# Redesigning a nanobody against a bacterial cold-shock protein

The target is a bacterial cold-shock protein, from a family of small proteins that bind single-stranded nucleic acids.

Target sequence: MVVGKVKWFNESKGYGFIQQEENERDIFVHYSDIEGDGFRTLNEGDSVEFEPIEGPKGLQAKNVRKV

Starting nanobody: QVQLVESGGGPVEAGGSLRLSCAASGRINSDYFLAWFRQAPGKEREFLSVLLLKLRFTSIADSVKGRFTMSRDPAKITVYLQMNGLKPEDTAVYYCAAVNLDDVDDFLDPREFKDWGQGTQVTVSS

Predicted complex (target, then binder):
Amino acid sequence: MVVGKVKWFNESKGYGFIQQEENERDIFVHYSDIEGDGFRTLNEGDSVEFEPIEGPKGLQAKNVRKV
Amino acid sequence: QVQLVESGGGPVEAGGSLRLSCAASGRINSDYFLAWFRQAPGKEREFLSVLLLKLRFTSIADSVKGRFTMSRDPAKITVYLQMNGLKPEDTAVYYCAAVNLDDVDDFLDPREFKDWGQGTQVTVSS
Repeated sequence: MVVGKVKWFNESKGYGFIQQEENERDIFVHYSDIEGDGFRTLNEGDSVEFEPIEGPKGLQAKNVRKV
Repeated sequence: QVQLVESGGGPVEAGGSLRLSCAASGRINSDYFLAWFRQAPGKEREFLSVLLLKLRFTSIADSVKGRFTMSRDPAKITVYLQMNGLKPEDTAVYYCAAVNLDDVDDFLDPREFKDWGQGTQVTVSS
């Protein structure tokens, strides 16, 4: 598990991007990989823990949760 | 609305390298995906790579990972596709495409891209 910051998330599209460190690749996140009940959404600026996995949309975040 | 002009294509021997450029202009800003696709004769357009201008996000297709690299000019809206280790199978028309991130659900799908260049031919001889 690593920590990053949500840079953008669109609830209508169901996806967004997380940044770990300046100058590193941003990480794709799909709403289905956000842990929790009900509204699985993120806000710009949220700090999150996640597991980075390589996938068809580049580096993807799994098991995402707010910290 | 967005104008895209590809350049840098041409004939190249197998094992060679080319760098394609795409200059974007018009109503484009940092909220855009810019992508490279290619279309070989008799085939559908194939996704190669994409980046999002406002972030450091990039993605590249498994079929060309390790050989092709997408990048951008930090000073202007120009994106590049560096192609190394070219094979005859890479022969195709290469297209640059653009779409606003609010207008796309699947940025790997060519049918969701709104603006396209005219394409540049890459021909790899054996």

The site on the target is a β-sheet face bearing the aromatic residues Trp8, Tyr15, Phe17 and Phe28. Around it lie loops containing Lys13, the polar stretch from Glu22 to Asp26, and Pro56 to Gly58.

Every structure and effect on binding described here comes from computation, not experiment. Residues are numbered sequentially along each chain, without an antibody numbering scheme. All swaps are in the nanobody, and each trial is compared with the template, the best design up to that point.

## Trial 1: T58W/D102Y

Thr58 in CDR2 only grazes the target's Arg25 and Gly58, while Asp102 in CDR3 brushes its Trp8, Asn10 and Lys13. Predicted affinity increases greatly, and the variant becomes the template.

Trp58 lies against Arg25 and forms a backbone hydrogen bond with it. Tyr102 packs against and hydrogen-bonds to Trp8, adding a backbone hydrogen bond with Lys13. Both rings probably fill underused space, though their contributions cannot be separated.

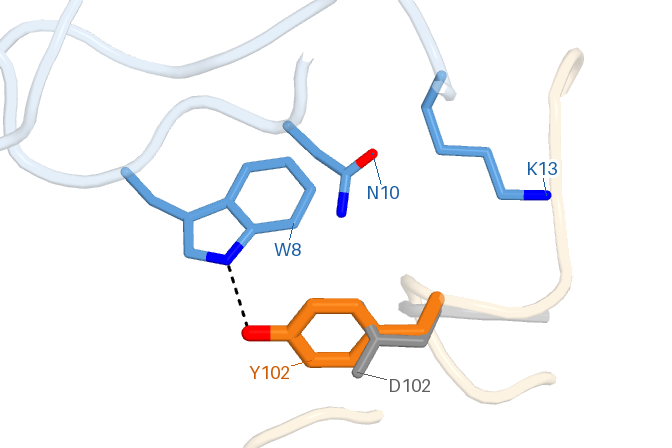
D102Y beside the target's Trp8, Asn10 and Lys13, with the old side chain gray, the new one orange and target residues blue. Dashes in these pictures mark polar contacts in a single prediction; some don't hold up in repeat predictions, and the text doesn't count them.

## Trial 2: F57V

The nanobody's Phe57, in CDR2, touches the target's Phe17 and Lys57. The swap is predicted to be deleterious.

Valine contacts Phe17 and Asp26 but not Lys57, and the framework's Lys65 loses its salt bridge to the target's Glu54. A short, branched side chain probably cannot span the space the ring fills.

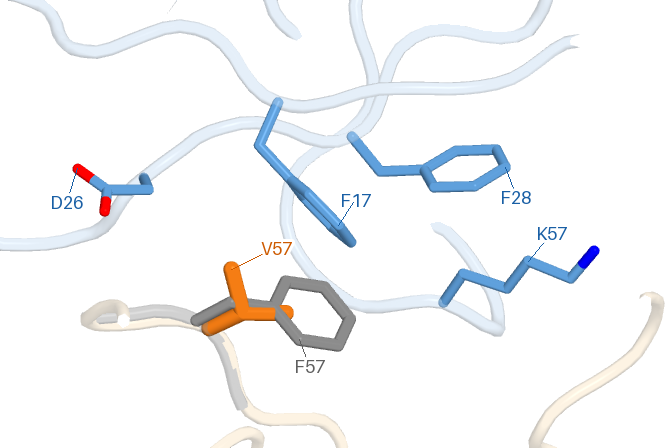
F57V with the target's Phe17, Asp26, Phe28 and Lys57.

## Trial 3: R56F/Y102D

Arg56 in CDR2 rests against the target's Asn23 and Glu24, hydrogen-bonding to Asn23 and, through the backbone, to Asp26. Tyr102 engages the target's Trp8 and Lys13. This pair scores far below the template.

Phe56 keeps the backbone bonds but loses the bond to Asn23, and Asp102 gives up Trp8. Removing a positive charge beside an acidic loop and separating two aromatic rings could both be costly.

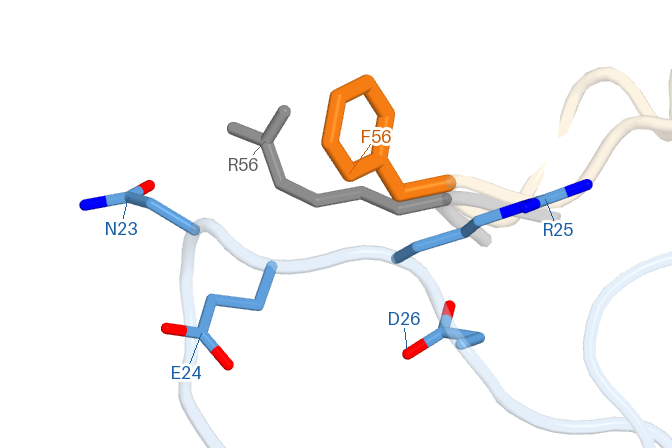
R56F with the target's Asn23, Glu24, Arg25 and Asp26.

## Trial 4: F57M/D103N

Phe57 spans the target's Phe17 and Lys57, whereas Asp103 in CDR3 hardly reaches its Lys13. Predicted affinity decreases.

Methionine retains only Phe17, Asn103 stays peripheral, and Tyr102 loses its backbone bond with Lys13. The lost Lys57 contact echoes the valine result, suggesting that hydrophobicity alone is insufficient here.

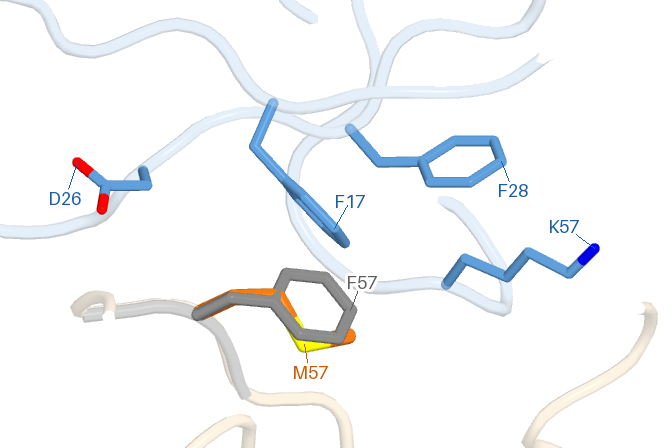
F57M with the target's Phe17, Asp26, Phe28 and Lys57.

## Trial 5: L55I/L108D

Leu55 in CDR2 touches the target's Phe17, and Leu108 in CDR3 covers its Pro56 and Lys57. The combination is predicted to be strongly deleterious.

No reliable binding mode emerges, so there are no new contacts to inspect. Aspartate may suit the nonpolar proline ring poorly, or isoleucine's branching may disturb CDR2.

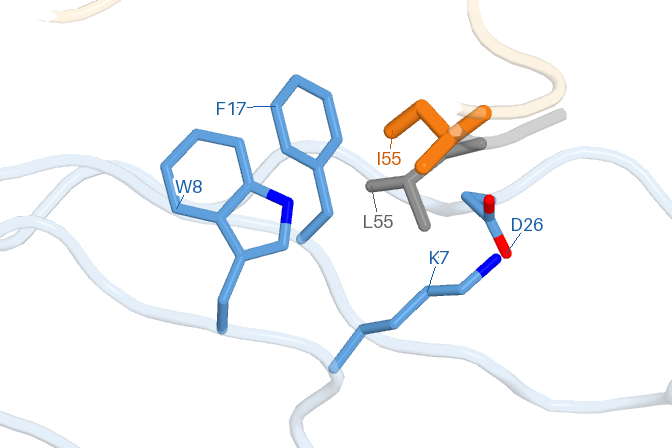
L55I with the target's Lys7, Trp8, Phe17 and Asp26.

## Trial 6: R56T/W58T

Arg56 meets the target's Asn23, Glu24 and Asp26, and Trp58 lies along its Arg25. With both replaced, predicted affinity decreases sharply.

The nanobody can no longer be placed with confidence. Two short threonines probably leave this target loop poorly covered.

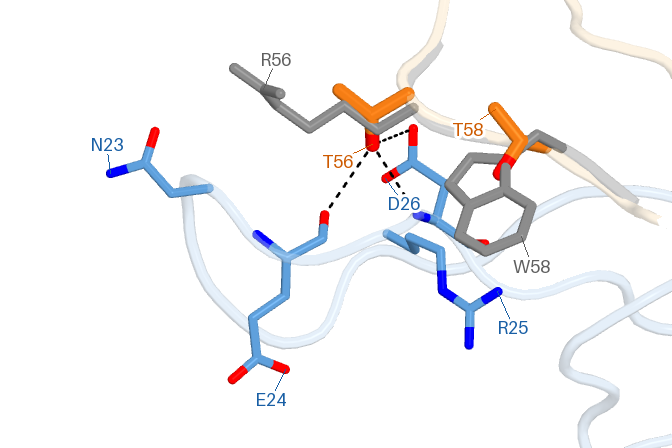
R56T/W58T with the target's Asn23, Glu24, Arg25 and Asp26.

## Trial 7: D105Y/F107Y

In CDR3, Asp105 forms a salt bridge with the target's Lys13, and Phe107 sits among its Tyr15, Phe28 and Lys57. The variant scores well below the template.

Tyr105 leans on Lys13, while Tyr107 hydrogen-bonds to the Lys57 backbone but loses Tyr15. The nanobody's Phe57 lets go of Lys57, which gains a salt bridge with Asp106. The hydroxyl at 107 may pull its ring out of place, although neither swap is isolated.

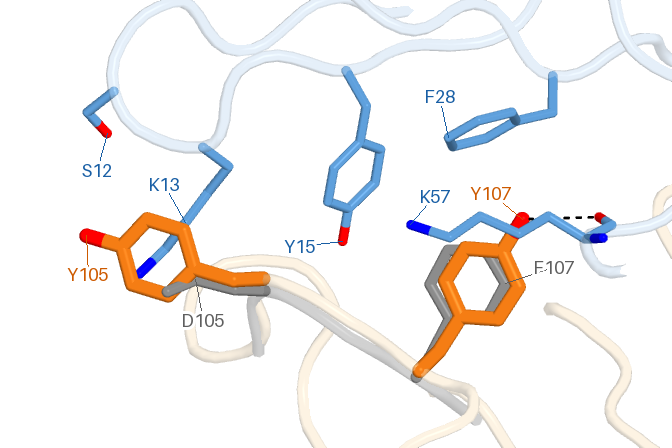
D105Y/F107Y with the target's Lys13, Tyr15, Phe28 and Lys57.

## Trial 8: F107W

Phe107 contacts the target's Tyr15, Phe28 and Lys57. Enlarging it is predicted to be neutral, and the template is retained.

Tryptophan keeps these partners and hydrogen-bonds to the Lys57 backbone. However, the nanobody's Phe57 shifts away from Lys57, and Phe33 in CDR1 loses the target's Phe17. Gains and losses appear to cancel.

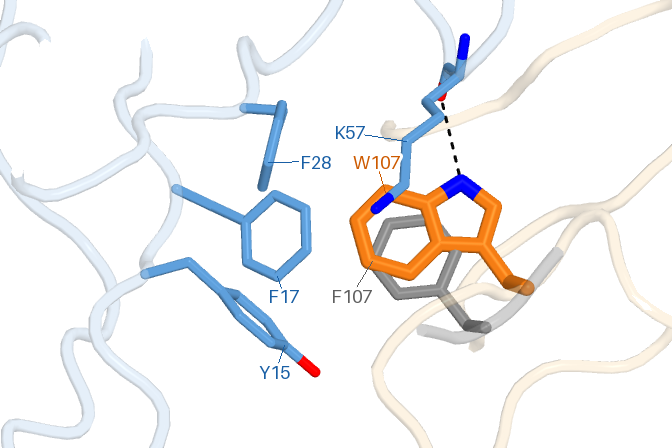
F107W with the target's Tyr15, Phe17, Phe28 and Lys57.

## Trial 9: D105F

Asp105, the salt-bridge partner of the target's Lys13, now changes alone. The swap is predicted to be beneficial and is carried forward.

Phe105 rests against Lys13, and the neighboring Asp106 gains a salt bridge with the target's Lys57. An exposed ion pair is often worth little, so covering lysine's hydrocarbon stem may be a good exchange. Tyr105 made similar contacts in trial 7, which points toward F107Y, or the extra hydroxyl at 105, as that trial's problem.

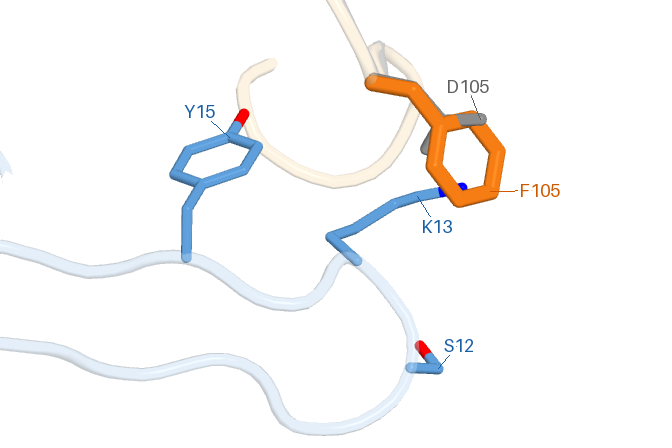
D105F with the target's Ser12, Lys13 and Tyr15.

## Trial 10: F57H/S59P

Phe57 touches the target's Phe17 and Lys57. Ser59 in CDR2 also meets Lys57 and hydrogen-bonds to the backbone of the target's Pro56 and Gly58. Predicted affinity decreases markedly.

The model finds no dependable arrangement for the complex. Proline lacks serine's hydroxyl and constrains the backbone, while histidine is smaller and more polar than phenylalanine. Either could be responsible.

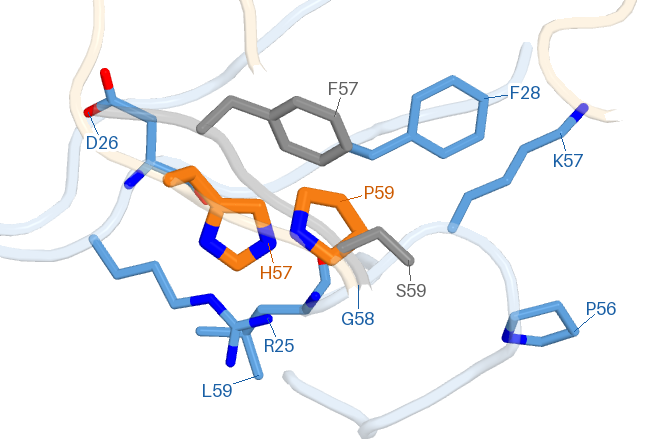
F57H/S59P laid onto the earlier design's pose, with the target's Asp26, Phe28, Pro56, Lys57 and Gly58.

## Trial 11: L52K/F105V

Leu52 in CDR2 contacts the target's Phe17, and Phe105 covers its Lys13. Together the swaps score far below the template.

The resulting pose is too uncertain to interpret. Lysine would bring a charge to a hydrophobic patch, and valine would offer Lys13 less surface.

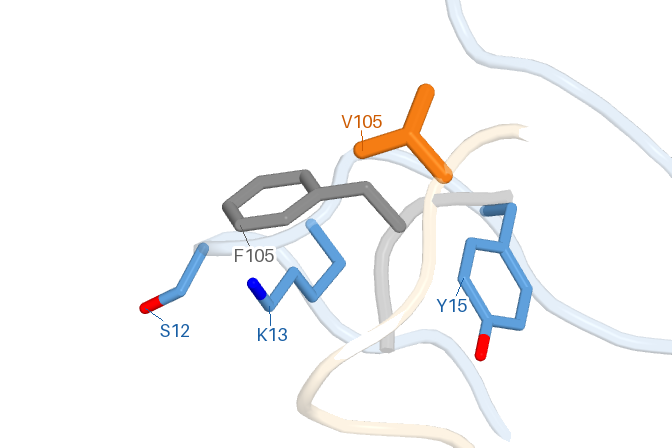
F105V with the target's Ser12, Lys13 and Tyr15.

## Trial 12: L55V/R56K

Leu55 touches the target's Lys7 and Phe17, while Arg56 engages its Asn23, Glu24 and Asp26. The pair is predicted to be highly deleterious.

Val55 keeps its partners and adds Asp26, but Lys56 lacks the hydrogen bond to Asn23. Farther away, Tyr102 loses its packing against the target's Trp8 and its backbone bond with Lys13. Even chemically similar residues can apparently shift the whole interface, and retaining the charge does not prevent it.

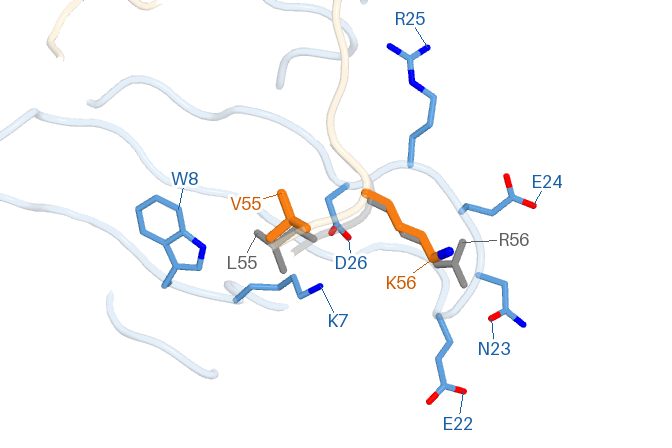
L55V/R56K with the target's Lys7, Trp8, Asn23, Glu24 and Asp26.

## Trial 13: F57W/F105I

Phe57 lies between the target's Phe17 and Lys57, with Phe105 against its Lys13. This variant scores below the template.

Trp57 additionally reaches Asp26 and Phe28 and hydrogen-bonds to the Lys57 backbone, while Ile105 still touches Lys13. Yet Trp58 loses its hydrogen bond with the target's Arg25, as does Tyr102 with Trp8. The bulkier ring may displace other contacts, though losing the ring at 105 could also matter.

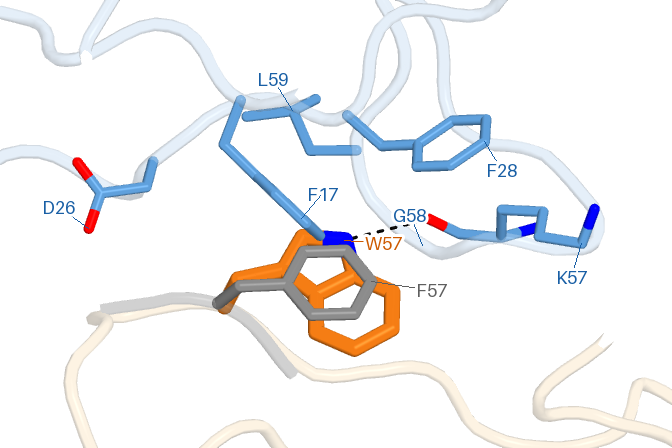
F57W with the target's Phe17, Asp26, Phe28 and Lys57.

## Trial 14: R56S/W58T

Arg56 and Trp58 together cover the target's loop from Asn23 to Asp26. A large decrease in predicted affinity follows their replacement.

As in trial 6, no convincing complex forms in the model. Small polar residues seem unable to replace this pair, but both trials include W58T, so the role of position 56 stays unresolved.

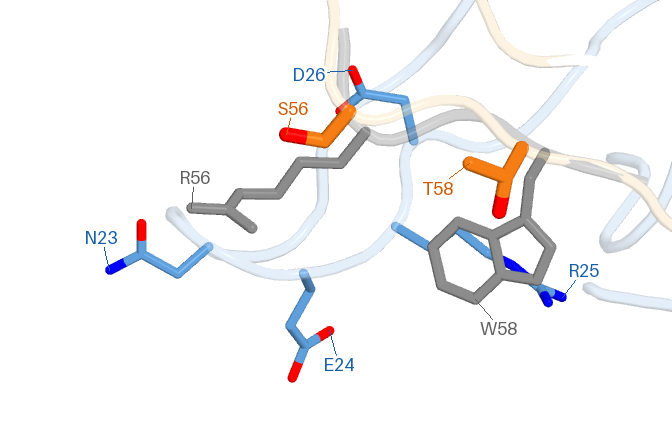
R56S/W58T with the target's Asn23, Glu24, Arg25 and Asp26.

## Trial 15: S59Q/V104Q

Ser59 hydrogen-bonds to the backbone of the target's Pro56 and Gly58, and Val104 in CDR3 makes a backbone hydrogen bond with its Tyr15. Glutamine at both positions is predicted to be very deleterious.

The nanobody's position becomes uncertain. Glutamine may be too long for serine's close approach to the target's backbone, although an effect at 104 cannot be excluded.

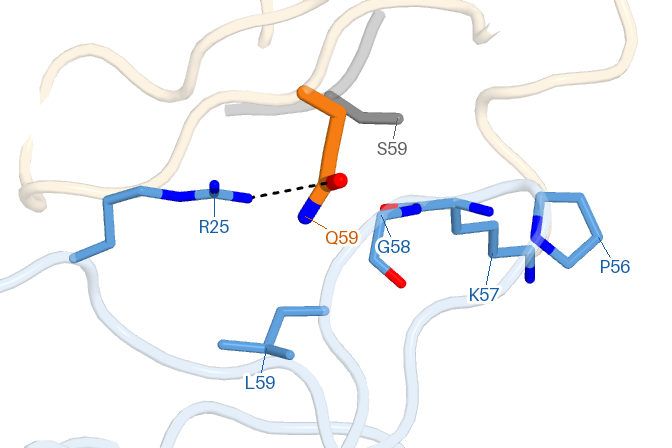
S59Q with the target's Arg25, Pro56, Lys57 and Gly58.

## Trial 16: D106F/F107L

Asp106 pairs with the target's Lys57, which Phe107 also touches, along with Tyr15 and Phe28. Predicted affinity decreases steeply.

No trustworthy pose is obtained. Removing a salt bridge and an aromatic ring together probably leaves Lys57 and its neighbors without suitable partners.

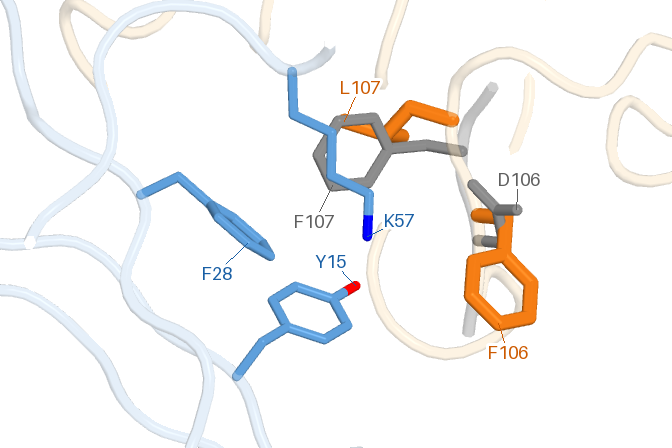
D106F/F107L with the target's Tyr15, Phe28 and Lys57.

## Trial 17: L52A/F107Y

Leu52 meets the target's Phe17, and Phe107 nestles among its Tyr15, Phe28 and Lys57. The design scores far below the template.

The model cannot settle on a binding mode. Alanine could leave a cavity over Phe17, and Tyr107 again accompanies a large predicted loss, so both are suspect.

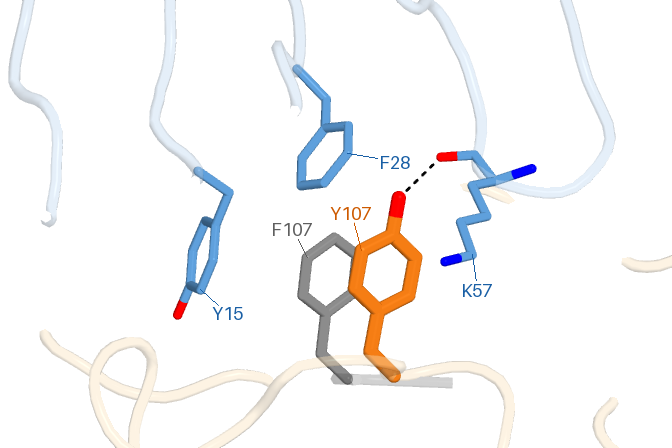
F107Y with the target's Tyr15, Phe28 and Lys57.

## Trial 18: F57Y/L101I

Phe57 contacts the target's Phe17 and Lys57. Leu101 in CDR3 touches its Trp8 and Tyr15, with a backbone hydrogen bond to the latter. Predicted affinity increases, making this the template.

Tyr57 keeps both partners, reaches Asp26 and hydrogen-bonds to the Lys57 backbone. Ile101 preserves leucine's contacts, and Phe107 gains Phe17. Tyrosine may supply the bond seen with tryptophan without the extra bulk, but isoleucine could share the credit.

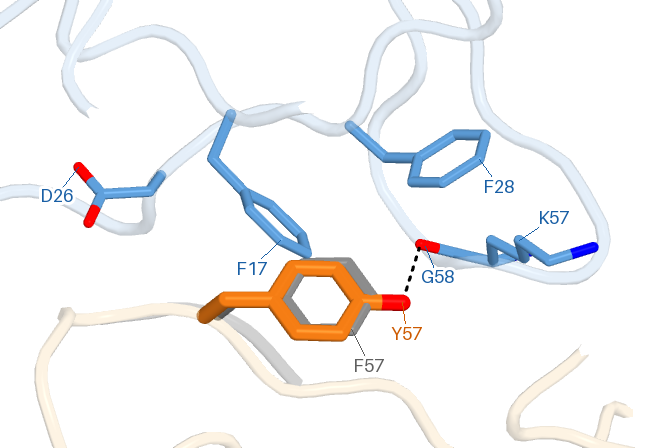
F57Y with the target's Phe17, Asp26, Phe28, Lys57 and Gly58.

## Trial 19: L52T/F105V

Leu52 rests against the target's Phe17, and Phe105 against its Lys13. These swaps are predicted to be severely deleterious.

There is no credible pose to examine. Every replacement of Leu52 has accompanied such a result, suggesting that its hydrophobic bulk matters, though each came with a second swap.

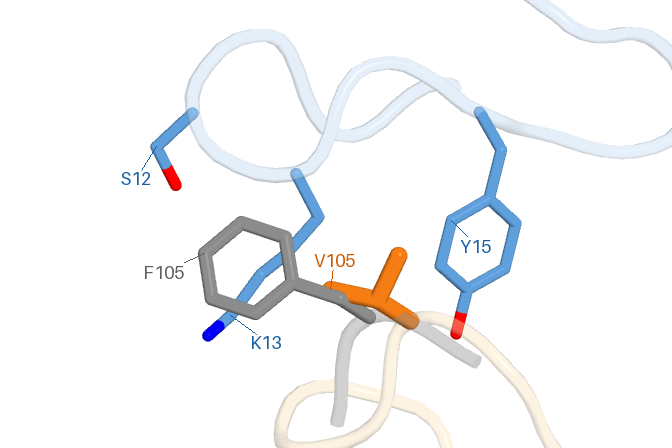
F105V with the target's Ser12, Lys13 and Tyr15.

## The resulting design

The best design comes from trial 18 and carries F57Y/T58W/L101I/D102Y/D105F. It scores far above the starting nanobody, with a confidently predicted interface.

Final sequence: QVQLVESGGGPVEAGGSLRLSCAASGRINSDYFLAWFRQAPGKEREFLSVLLLKLRYWSIADSVKGRFTMSRDPAKITVYLQMNGLKPEDTAVYYCAAVNIYDVFDFLDPREFKDWGQGTQVTVSS

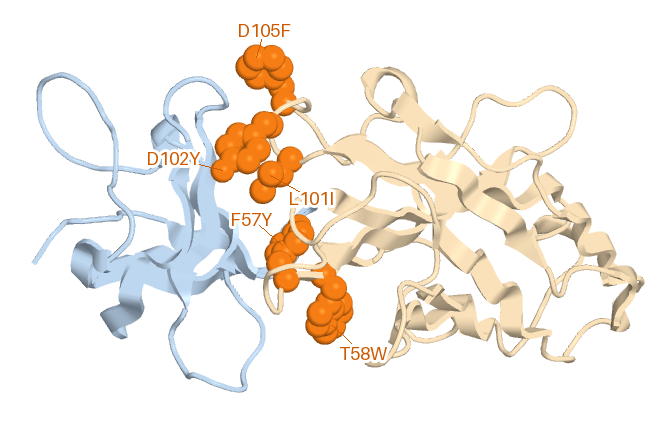
The whole final complex, with the target pale blue, the nanobody pale orange and side chains that differ from the start as orange spheres.

## What this target wants

The predictions favor hydrophobic cover for the target's aromatic face. The nanobody's Phe33, Leu52, Leu55, Tyr57 and Phe107 gather around Phe17, while Ile101 and Tyr102 cover Trp8. Position 57 does best with a six-membered ring that also reaches the target's Lys57, and position 107 accepts phenylalanine or tryptophan.

At the rim, they favor aromatic rings against long basic side chains: Trp58 on the target's Arg25 and Phe105 on its Lys13. Polar contacts complete the interface, with Arg56 beside the target's acidic loop, a small Ser59 against its backbone, Asp106 paired with its Lys57, and Lys65 with its Glu54.

The predictions argue against aliphatic residues at 57, tyrosine or leucine at 107, and shortening the side chains at 56 and 58. They also discourage replacing Leu52, Leu55 or Ser59, or putting a charge at 108. Most of these cautions rest on paired swaps, so they are firmer for the combinations than for any single residue.